# Side-chain substitutions in a minibinder against a Streptomycetaceae spore-associated protein

Target sequence: MSFRTSVRLAALTTVVGAGLLAVPATADAAIAHYTPQSVCGSSYGTRASFNLPGGTSTVYLTYSGSTGKNCVVTIKNSRVGTPTLTGAYITYGDGSGRQQDAGNYSSYAGPVYLYAPGQCIYFGGEDYNSGGWWGEGPGWCG

Starting minibinder sequence: MRLFYESKAFDDREEALEAGLAFVEEQDLPVDEDDPEVMRFIDDPDYVLAIEEIGDTGRFRFEIRREA

Predicted starting complex, target first:
């Protein structure tokens, strides 16, 4: 029994929904636009950010009062759409509890979360151009 | 200075040290080299350039971190 070829139908459309999580605007190059909130969650507010060398990616630290968690994401500004080394991390202020996501990504690394009420943290990221992990801390201790 | 940096891995301690010294020289961030395991920044002595083994891997990195 051959399945009606209209199969090409539904299967293709299912992917669309995931990539468009409430991010309305499109980039000039028709590249998906991600924000820290679109990756970490809508309840997460940016607390700090910094650019990796050359501005090739931006690392964001966010926090949600609803969940009590910190969230880090590294969002690419260069080579978007092409898998390249991208990483994000967060740790407690003593270096323990490290949460990390790294790989060859097209748009971003993360989200990575850490529950650290009343504790200081380090956060940071890397990309193909950074030569290593760049981070900031200890800080954000509440 | 609030920099926290972790280099890529190197095959031995000497390579990590050479890379760390080159890195801070390029950044114009002079360090006190009296203890090559942990070198304090001249202009911000709360921070160090340190050479660390990565877990039990036998590989090494240099780090920049605060050590008040």
């Amino acid at each position: 029994m051959s399945f009606r070829t209209s199969v090409r139908l539904a299967a293709l459309t299912t992917v669309v929904g995931a990539g468009l999580l409430a991010v309305p605007a499109t980039a000039d190059a028709a590249i998906a636009h991600y924000t820290p909130q679109s990756v970490c969650g809508s309840s997460y507010g940016t607390r700090a950010s910094f650019n990796l060398p050359g501005g090739t990616s931006t690392v964001y630290l966010t926090y949600s009062g609803s969940t009590g968690k910190n969230c880090v994401v590294t969002i690419k500004n260069s080579r978007v759409g092409t898998p390249t080394l991208t990483g994000a991390y967060i740790t407690y202020g003593d270096g323990s509890g490290r949460q990390q996501d790294a790989g060859n990504y097209s748009s971003y690394a993360g989200p990575v979360y850490l529950y650290a009420p009343g504790q200081c943290i380090y956060f940071g990221g890397e990309d193909y151009n950074s030569g290593g992990w760049w981070g900031e801390g200890p800080g954000w201790c509440g | 200075m609030r920099l926290f940096y972790e280099s890529k891995a190197f095959d031995d301690r000497e390579e990590a040290l050479e890379a760390g010294l080159a890195f801070v020289e390029e950044q114009d961030l002079p360090v006190d080299e009296d203890d090559p395991e942990v070198m304090r920044f001249i202009d911000d002595p709360d921070y160090v350039l340190a050479i660390e083994e990565i877990g039990d891997t036998g590989r090494f990195r240099f780090e920049i971190r605060r050590e008040a």

The target is a spore-associated protein from Streptomycetaceae, or possibly one domain of it, and the binder has 68 residues. All structures and binding outcomes described here are computed, and none is measured.

The site centres on the target strand from Trp133 to Glu136 and its flanking loops. The binder's first strand lies alongside it, with Arg2, Phe4 and Glu6 making backbone hydrogen bonds to target Gly137, Gly135 and Trp133, respectively. Binder Leu3, Tyr5 and Phe23 gather around target Trp134, while Phe4 meets target Tyr89 and Tyr122. Each round modifies the best design so far, called the parent, and is compared with it.

## Round 1: E6R

E6R, in the first strand, lowers predicted affinity. The parent's Glu6 forms a salt bridge with target Arg98 and rests against target Trp133, whereas the variant cannot be placed with confidence. Reversing the charge probably turns attraction to Arg98 into repulsion. The parent is retained.

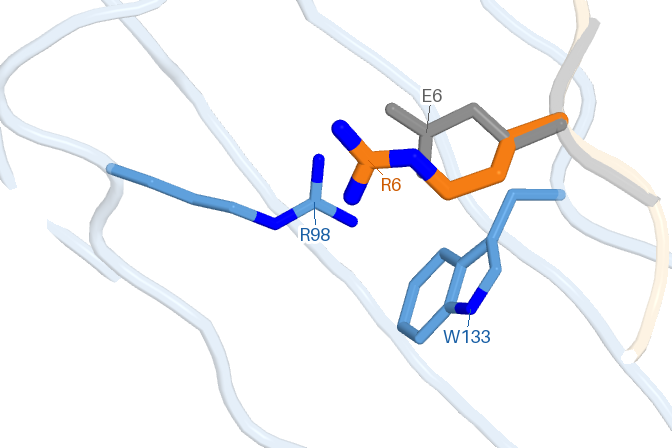
E6R overlaid on the parent's pose, with the old side chain in gray, the new one in orange, and target Arg98 and Trp133 in blue. Only one of the repeated predictions is pictured each time, with dashes for its possible hydrogen bonds; a bond that most other predictions lack is treated as absent in the text.

## Round 2: L3H and S7A

Together, L3H and S7A give a poorer predicted binder and are discarded. In the parent, Leu3 lies against target Trp134, and Ser7, in the following loop, only grazes target Gly131 and Gly132. The variant has no reliable binding mode. A polar histidine may suit the tryptophan less well than leucine, but the two effects cannot be separated.

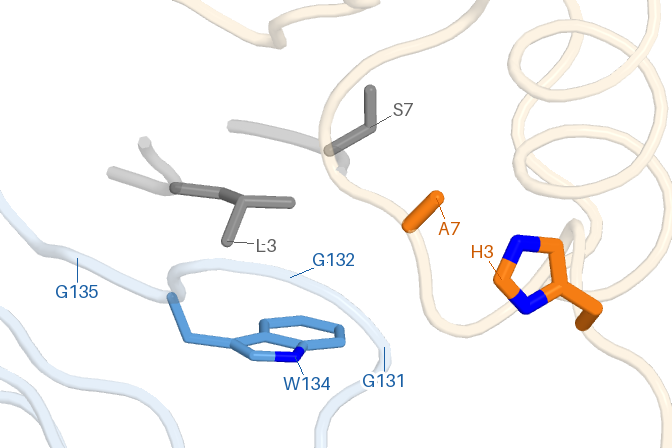
L3H and S7A overlaid on the parent's pose, with target Gly131, Gly132, Trp134 and Gly135.

## Round 3: E6L and R66F

With E6L and R66F the modelled interface deteriorates, so the parent stands. Leucine cannot reproduce the salt bridge from Glu6 to target Arg98, and phenylalanine replaces a fourth-strand arginine that contacts target Pro138. The variant's position is uncertain, and this round alone does not show which substitution is responsible.

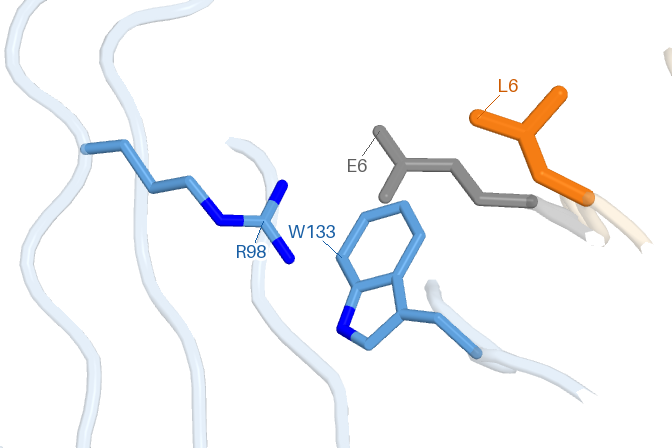
E6L beside target Arg98 and Trp133.

## Round 4: Y5F and K8Y

Combining Y5F and K8Y makes predicted affinity much higher, and this variant becomes the parent. Phe5 gives up the tyrosine's hydrogen bonding to the backbone of target Gly131 and Gly132 but remains against target Gly132, Trp133 and Trp134. In the adjoining loop, where Lys8 only brushes the two glycines, Tyr8 lies across them and hydrogen-bonds to target Glu126. Glycines leave the backbone accessible to a flat ring, which makes Tyr8 a plausible source of the gain, although neither substitution is tested alone.

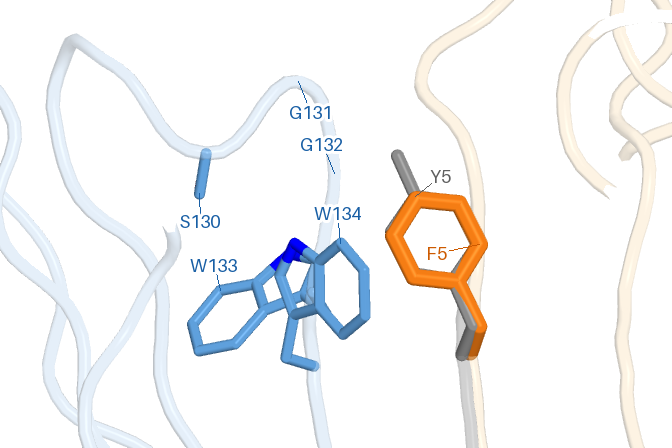
Y5F with the target segment from Ser130 to Trp134.

## Round 5: F5I and F23L

The pair F5I and F23L is predicted to be very damaging and is not kept. It removes the Phe5 ring from target Gly132, Trp133 and Trp134, along with the first-helix ring that meets Trp134 in the starting design. No dependable pose results. Smaller aliphatic side chains may cover this aromatic surface poorly, though the share of each is unknown.

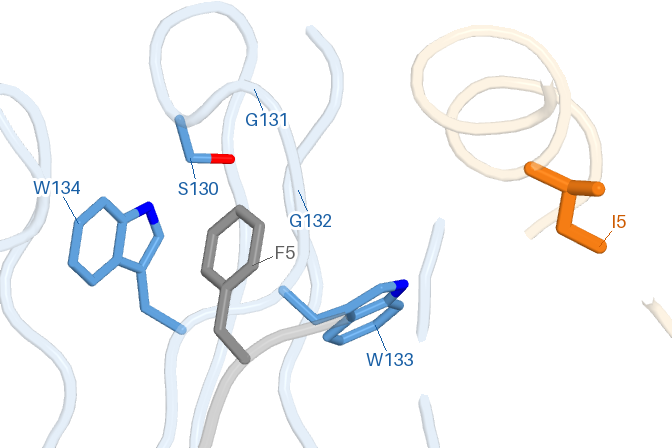
F5I overlaid on the parent's pose, with target Ser130 to Trp134.

## Round 6: F5P and E6F

Predicted affinity is far lower with F5P and E6F, leaving the parent unchanged. The variant lacks both the ring that fits against target Trp133 and Trp134 and the charge that pairs with target Arg98, and its placement is unresolved. Proline, with its restricted backbone and missing amide hydrogen, may also distort the pairing strand.

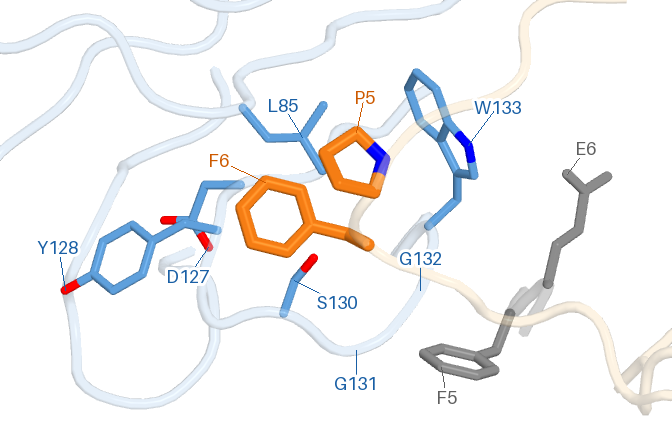
F5P and E6F overlaid on the parent's pose, with target residues including Leu85, Asp127, Tyr128 and Trp133.

## Round 7: F4E and S7N

F4E with S7N yields a much poorer predicted binder, which is set aside. The parent's Phe4 sits against target Tyr89, Tyr122 and Gly135, while Ser7 hardly reaches target Gly132. The variant finds no convincing orientation. Partly burying a carboxylate among aromatic rings is probably costly, but the asparagine may contribute too.

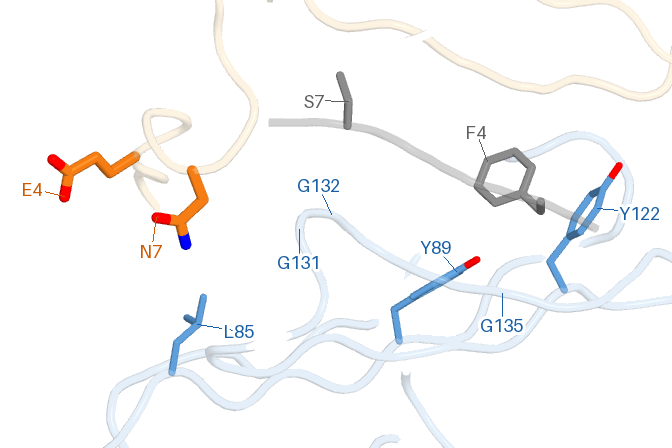
F4E and S7N overlaid on the parent's pose, with target residues including Tyr89, Tyr122, Gly132 and Gly135.

## Round 8: F4L and E6Y

When F4L accompanies E6Y, the modelled interface deteriorates sharply, and neither is adopted. Leucine offers target Tyr89 and Tyr122 no flat ring, and tyrosine offers target Arg98 no negative charge. Either loss could matter, and the predicted complex is too uncertain to show what the new side chains touch.

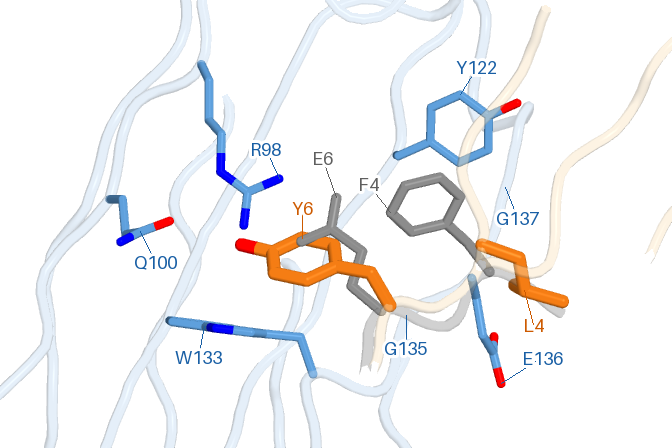
F4L and E6Y overlaid on the parent's pose, with target residues including Arg98, Tyr122, Trp133 and Gly135.

## Round 9: S7P

S7P alone has a strongly negative predicted effect and is rejected. Ser7 makes only glancing contact with target Gly132, which does little to explain why the variant loses a well-defined pose. Proline may instead constrain the backbone between binder Glu6 and Tyr8, preventing both from reaching their partners.

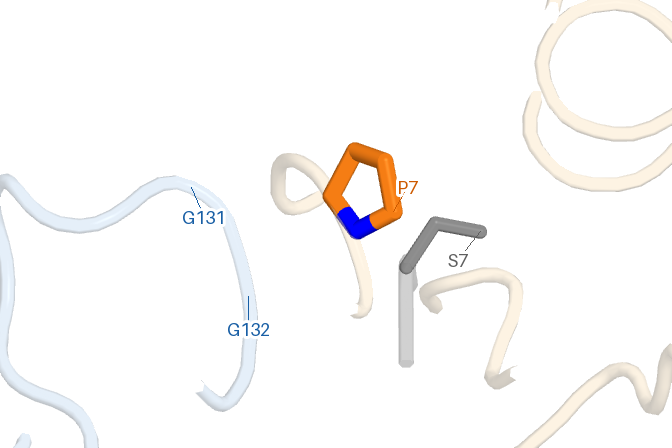
S7P beside target Gly131 and Gly132.

## Round 10: L3Q

Predicted affinity is lower with L3Q, so leucine stays. Leu3 contacts target Trp134, whereas Gln3 lies against target Glu136. Elsewhere, binder Phe5 gains contact with target Gly131 and binder Arg66 leaves target Pro138. The new contacts apparently fail to compensate for losing a hydrophobic partner for the tryptophan.

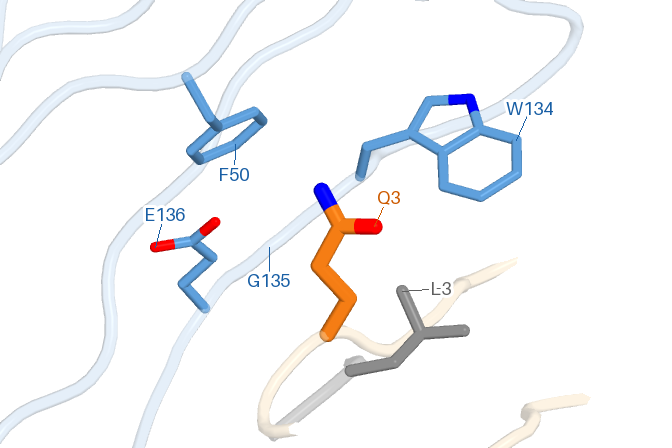
L3Q with target Phe50, Trp134, Gly135 and Glu136.

## Round 11: R66F

On its own, R66F is predicted to be advantageous and is carried forward. Phe66 contacts target Pro138 as the arginine does, and aromatic faces generally suit proline rings. The binder also shifts: Met1, Arg2 and Tyr8 gain packing against target Glu136, Gly137 and Trp133, respectively, while Arg2 leaves target Trp140. The benefit may therefore be partly indirect. This result points to E6L as the liability in round 3, although the parent differs.

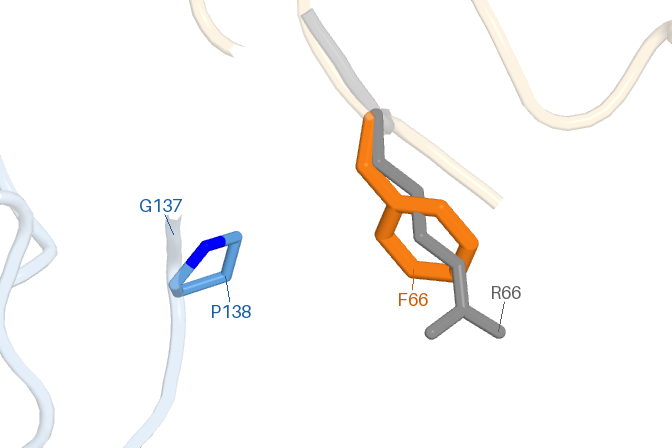
R66F with target Gly137 and Pro138, the previous binder overlaid on the new pose.

## Round 12: E6M

E6M makes a poorer predicted binder and is dropped. Met6 preserves the backbone hydrogen bond to target Trp133 and adds packing against it, but the salt bridge to target Arg98 disappears. So do the contacts that binder Met1, Arg2 and Tyr8 gain in round 11. Hydrophobic contact seems an inadequate replacement for the charge pair.

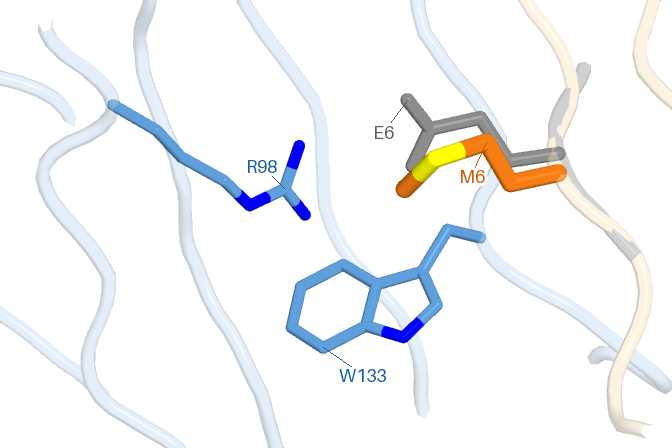
E6M beside target Arg98 and Trp133.

## Round 13: I64L

The predicted effect of I64L, in the fourth strand, is negative, and the parent is kept. Neither side chain touches the target consistently, so direct contacts do not explain the result. The binder moves and Tyr8 loses contact with target Trp133, possibly because the altered branching changes packing within the binder.

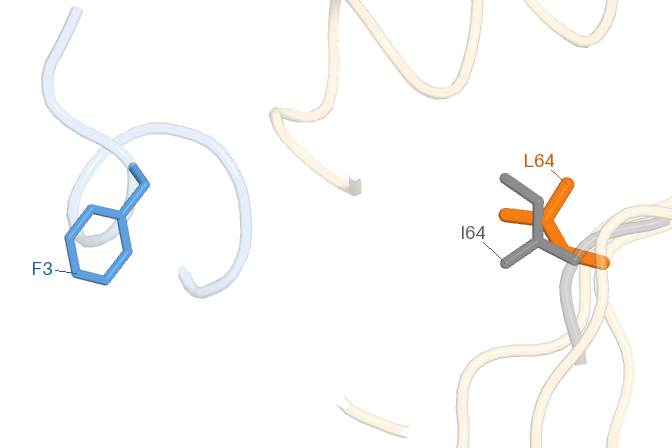
I64L with target Phe3.

## Round 14: Y8H

Y8H lowers predicted affinity greatly, and tyrosine is retained. His8 still hydrogen-bonds to target Glu126 and covers target Gly131 and Gly132, but lacks the tyrosine's packing against Glu126 and Trp133. In the shifted pose, binder Tyr47 bonds to the backbone of target Gly137, and Met1 leaves target Glu136. The hydrogen bond alone appears insufficient at position 8, where the larger ring probably matters as well.

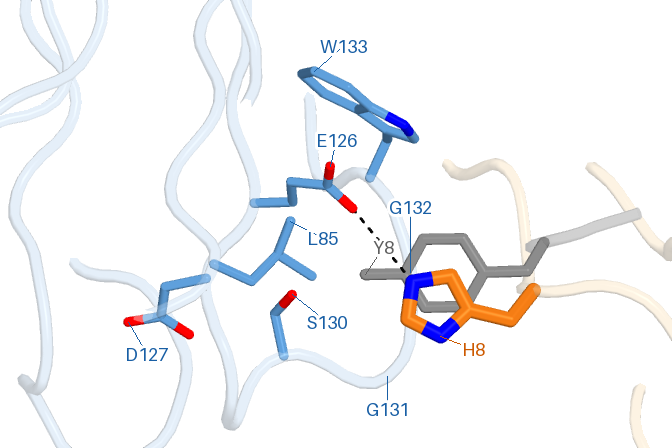
Y8H with target residues including Glu126, Gly131, Gly132 and Trp133.

## Round 15: D44G

The loop substitution D44G is predicted to be highly damaging and is not carried forward. Asp44 touches target Phe3 and hydrogen-bonds to the backbone of target Arg4, outside the main site, whereas glycine makes no lasting contact. As the binder repositions, Arg2 and Tyr8 lose packing against target Gly137 and Trp133, although Met1 reaches target Trp140. The cause could be the lost contacts or a more flexible loop.

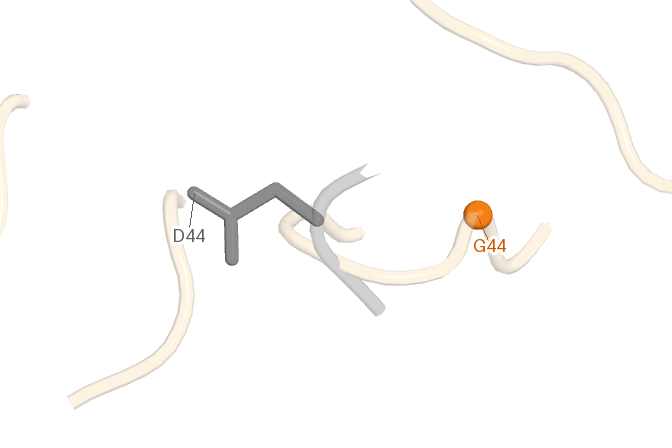
D44G, the previous binder overlaid on the new pose, with no target residue near enough to be drawn.

## Round 16: E6M and L29Y

The modelled interface deteriorates with E6M and L29Y, and the parent remains. Met6 again keeps the backbone bond and lies against target Trp133 while forfeiting the salt bridge to target Arg98. Loop residue Leu29 contacts target Phe3, but Tyr29 has no persistent partner, and the pose changes. Since E6M is unfavourable alone, the effect of L29Y is unclear.

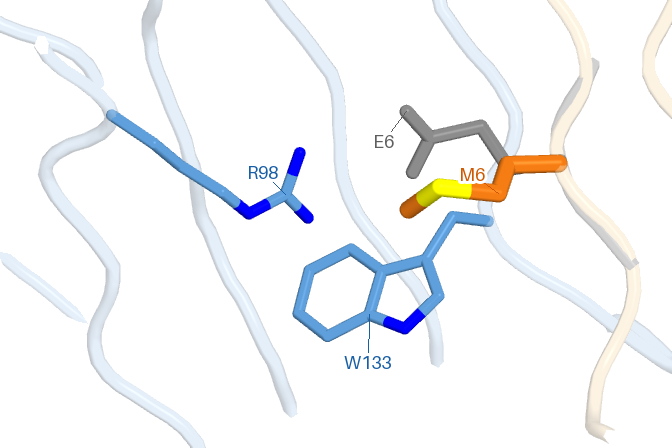
E6M with target Arg98 and Trp133.

## Round 17: L3A

L3A gives lower predicted affinity and is discarded. Unlike leucine, alanine does not reach target Trp134, and it only skims target Gly135. The binder shifts, with Phe5 losing packing against target Trp133 and Tyr8 against target Glu126. Taken with the glutamine and histidine variants, this suggests that position 3 needs both bulk and hydrophobicity.

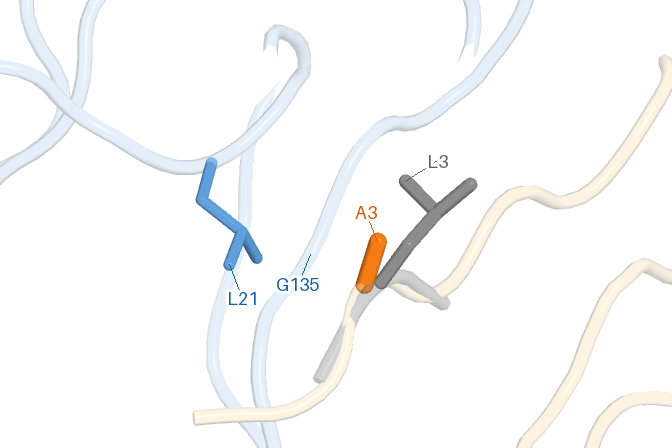
L3A with target Leu21 and Gly135, the previous binder overlaid on the new pose.

## Round 18: F4H

With F4H the modelled interface improves, and the substitution is kept. His4 preserves the phenylalanine's contacts with target Tyr89, Tyr122 and Gly135, including the backbone bond to Gly135. It adds a hydrogen bond to Tyr89 and contact with target Glu136, while binder Tyr8 gains a bond to the backbone of target Gly132. Histidine probably suits this position by combining a flat ring, absent from glutamate and leucine, with a polar partner for the tyrosine hydroxyl.

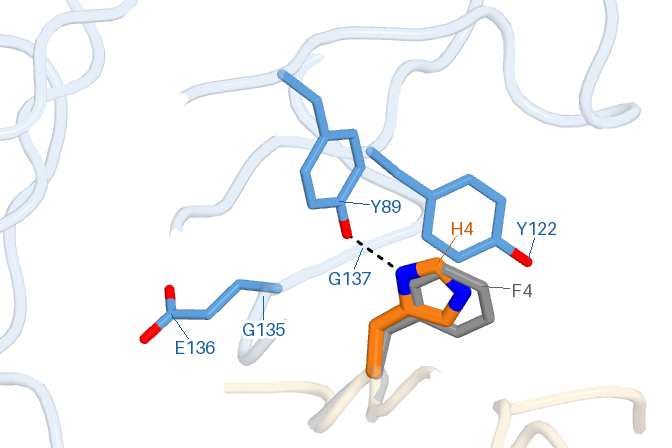
F4H with target Tyr89, Tyr122, Gly135, Glu136 and Gly137.

## The resulting design

The best design carries F4H, Y5F, K8Y and R66F, and is a far better predicted binder than the starting sequence.

Final sequence: MRLHFESYAFDDREEALEAGLAFVEEQDLPVDEDDPEVMRFIDDPDYVLAIEEIGDTGRFRFEIRFEA

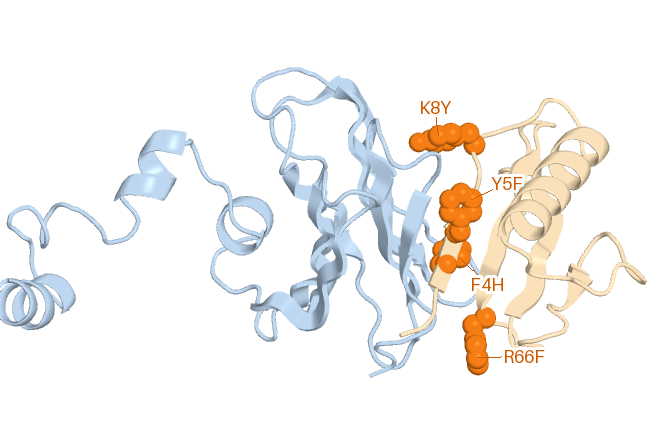
The final complex, with the target in pale blue, the binder in pale orange and the side chains that differ from the start as orange spheres.

## What the target asks of a binder

The predictions favour a binder strand that pairs with the backbone of target Trp133, Gly135 and Gly137. Along it, they favour a sizeable hydrophobic residue such as leucine at position 3, against target Trp134, and a hydrogen-bonding ring such as histidine at position 4, beside target Tyr89 and Tyr122. An aromatic ring appears preferable at position 5, against both tryptophans, although that evidence comes only from paired substitutions. At position 6, glutamate opposite target Arg98 is favoured, as every variant replacing it is a poorer predicted binder.

Beyond this strand, the preferred residues are tyrosine at position 8, spanning target Glu126, Gly131, Gly132 and Trp133, and phenylalanine at position 66, against target Pro138. Binder Asp44 and Ile64 are best retained, although neither contacts the main site. Binder Arg61 ends up near the like-charged target Arg98, a possible repulsion that remains untested.

The predictions argue against a positive or neutral residue at position 6, a small or polar one at position 3, a smaller ring at position 8 and proline at position 7. With less certainty, they also disfavour removing the ring at position 4 or 5.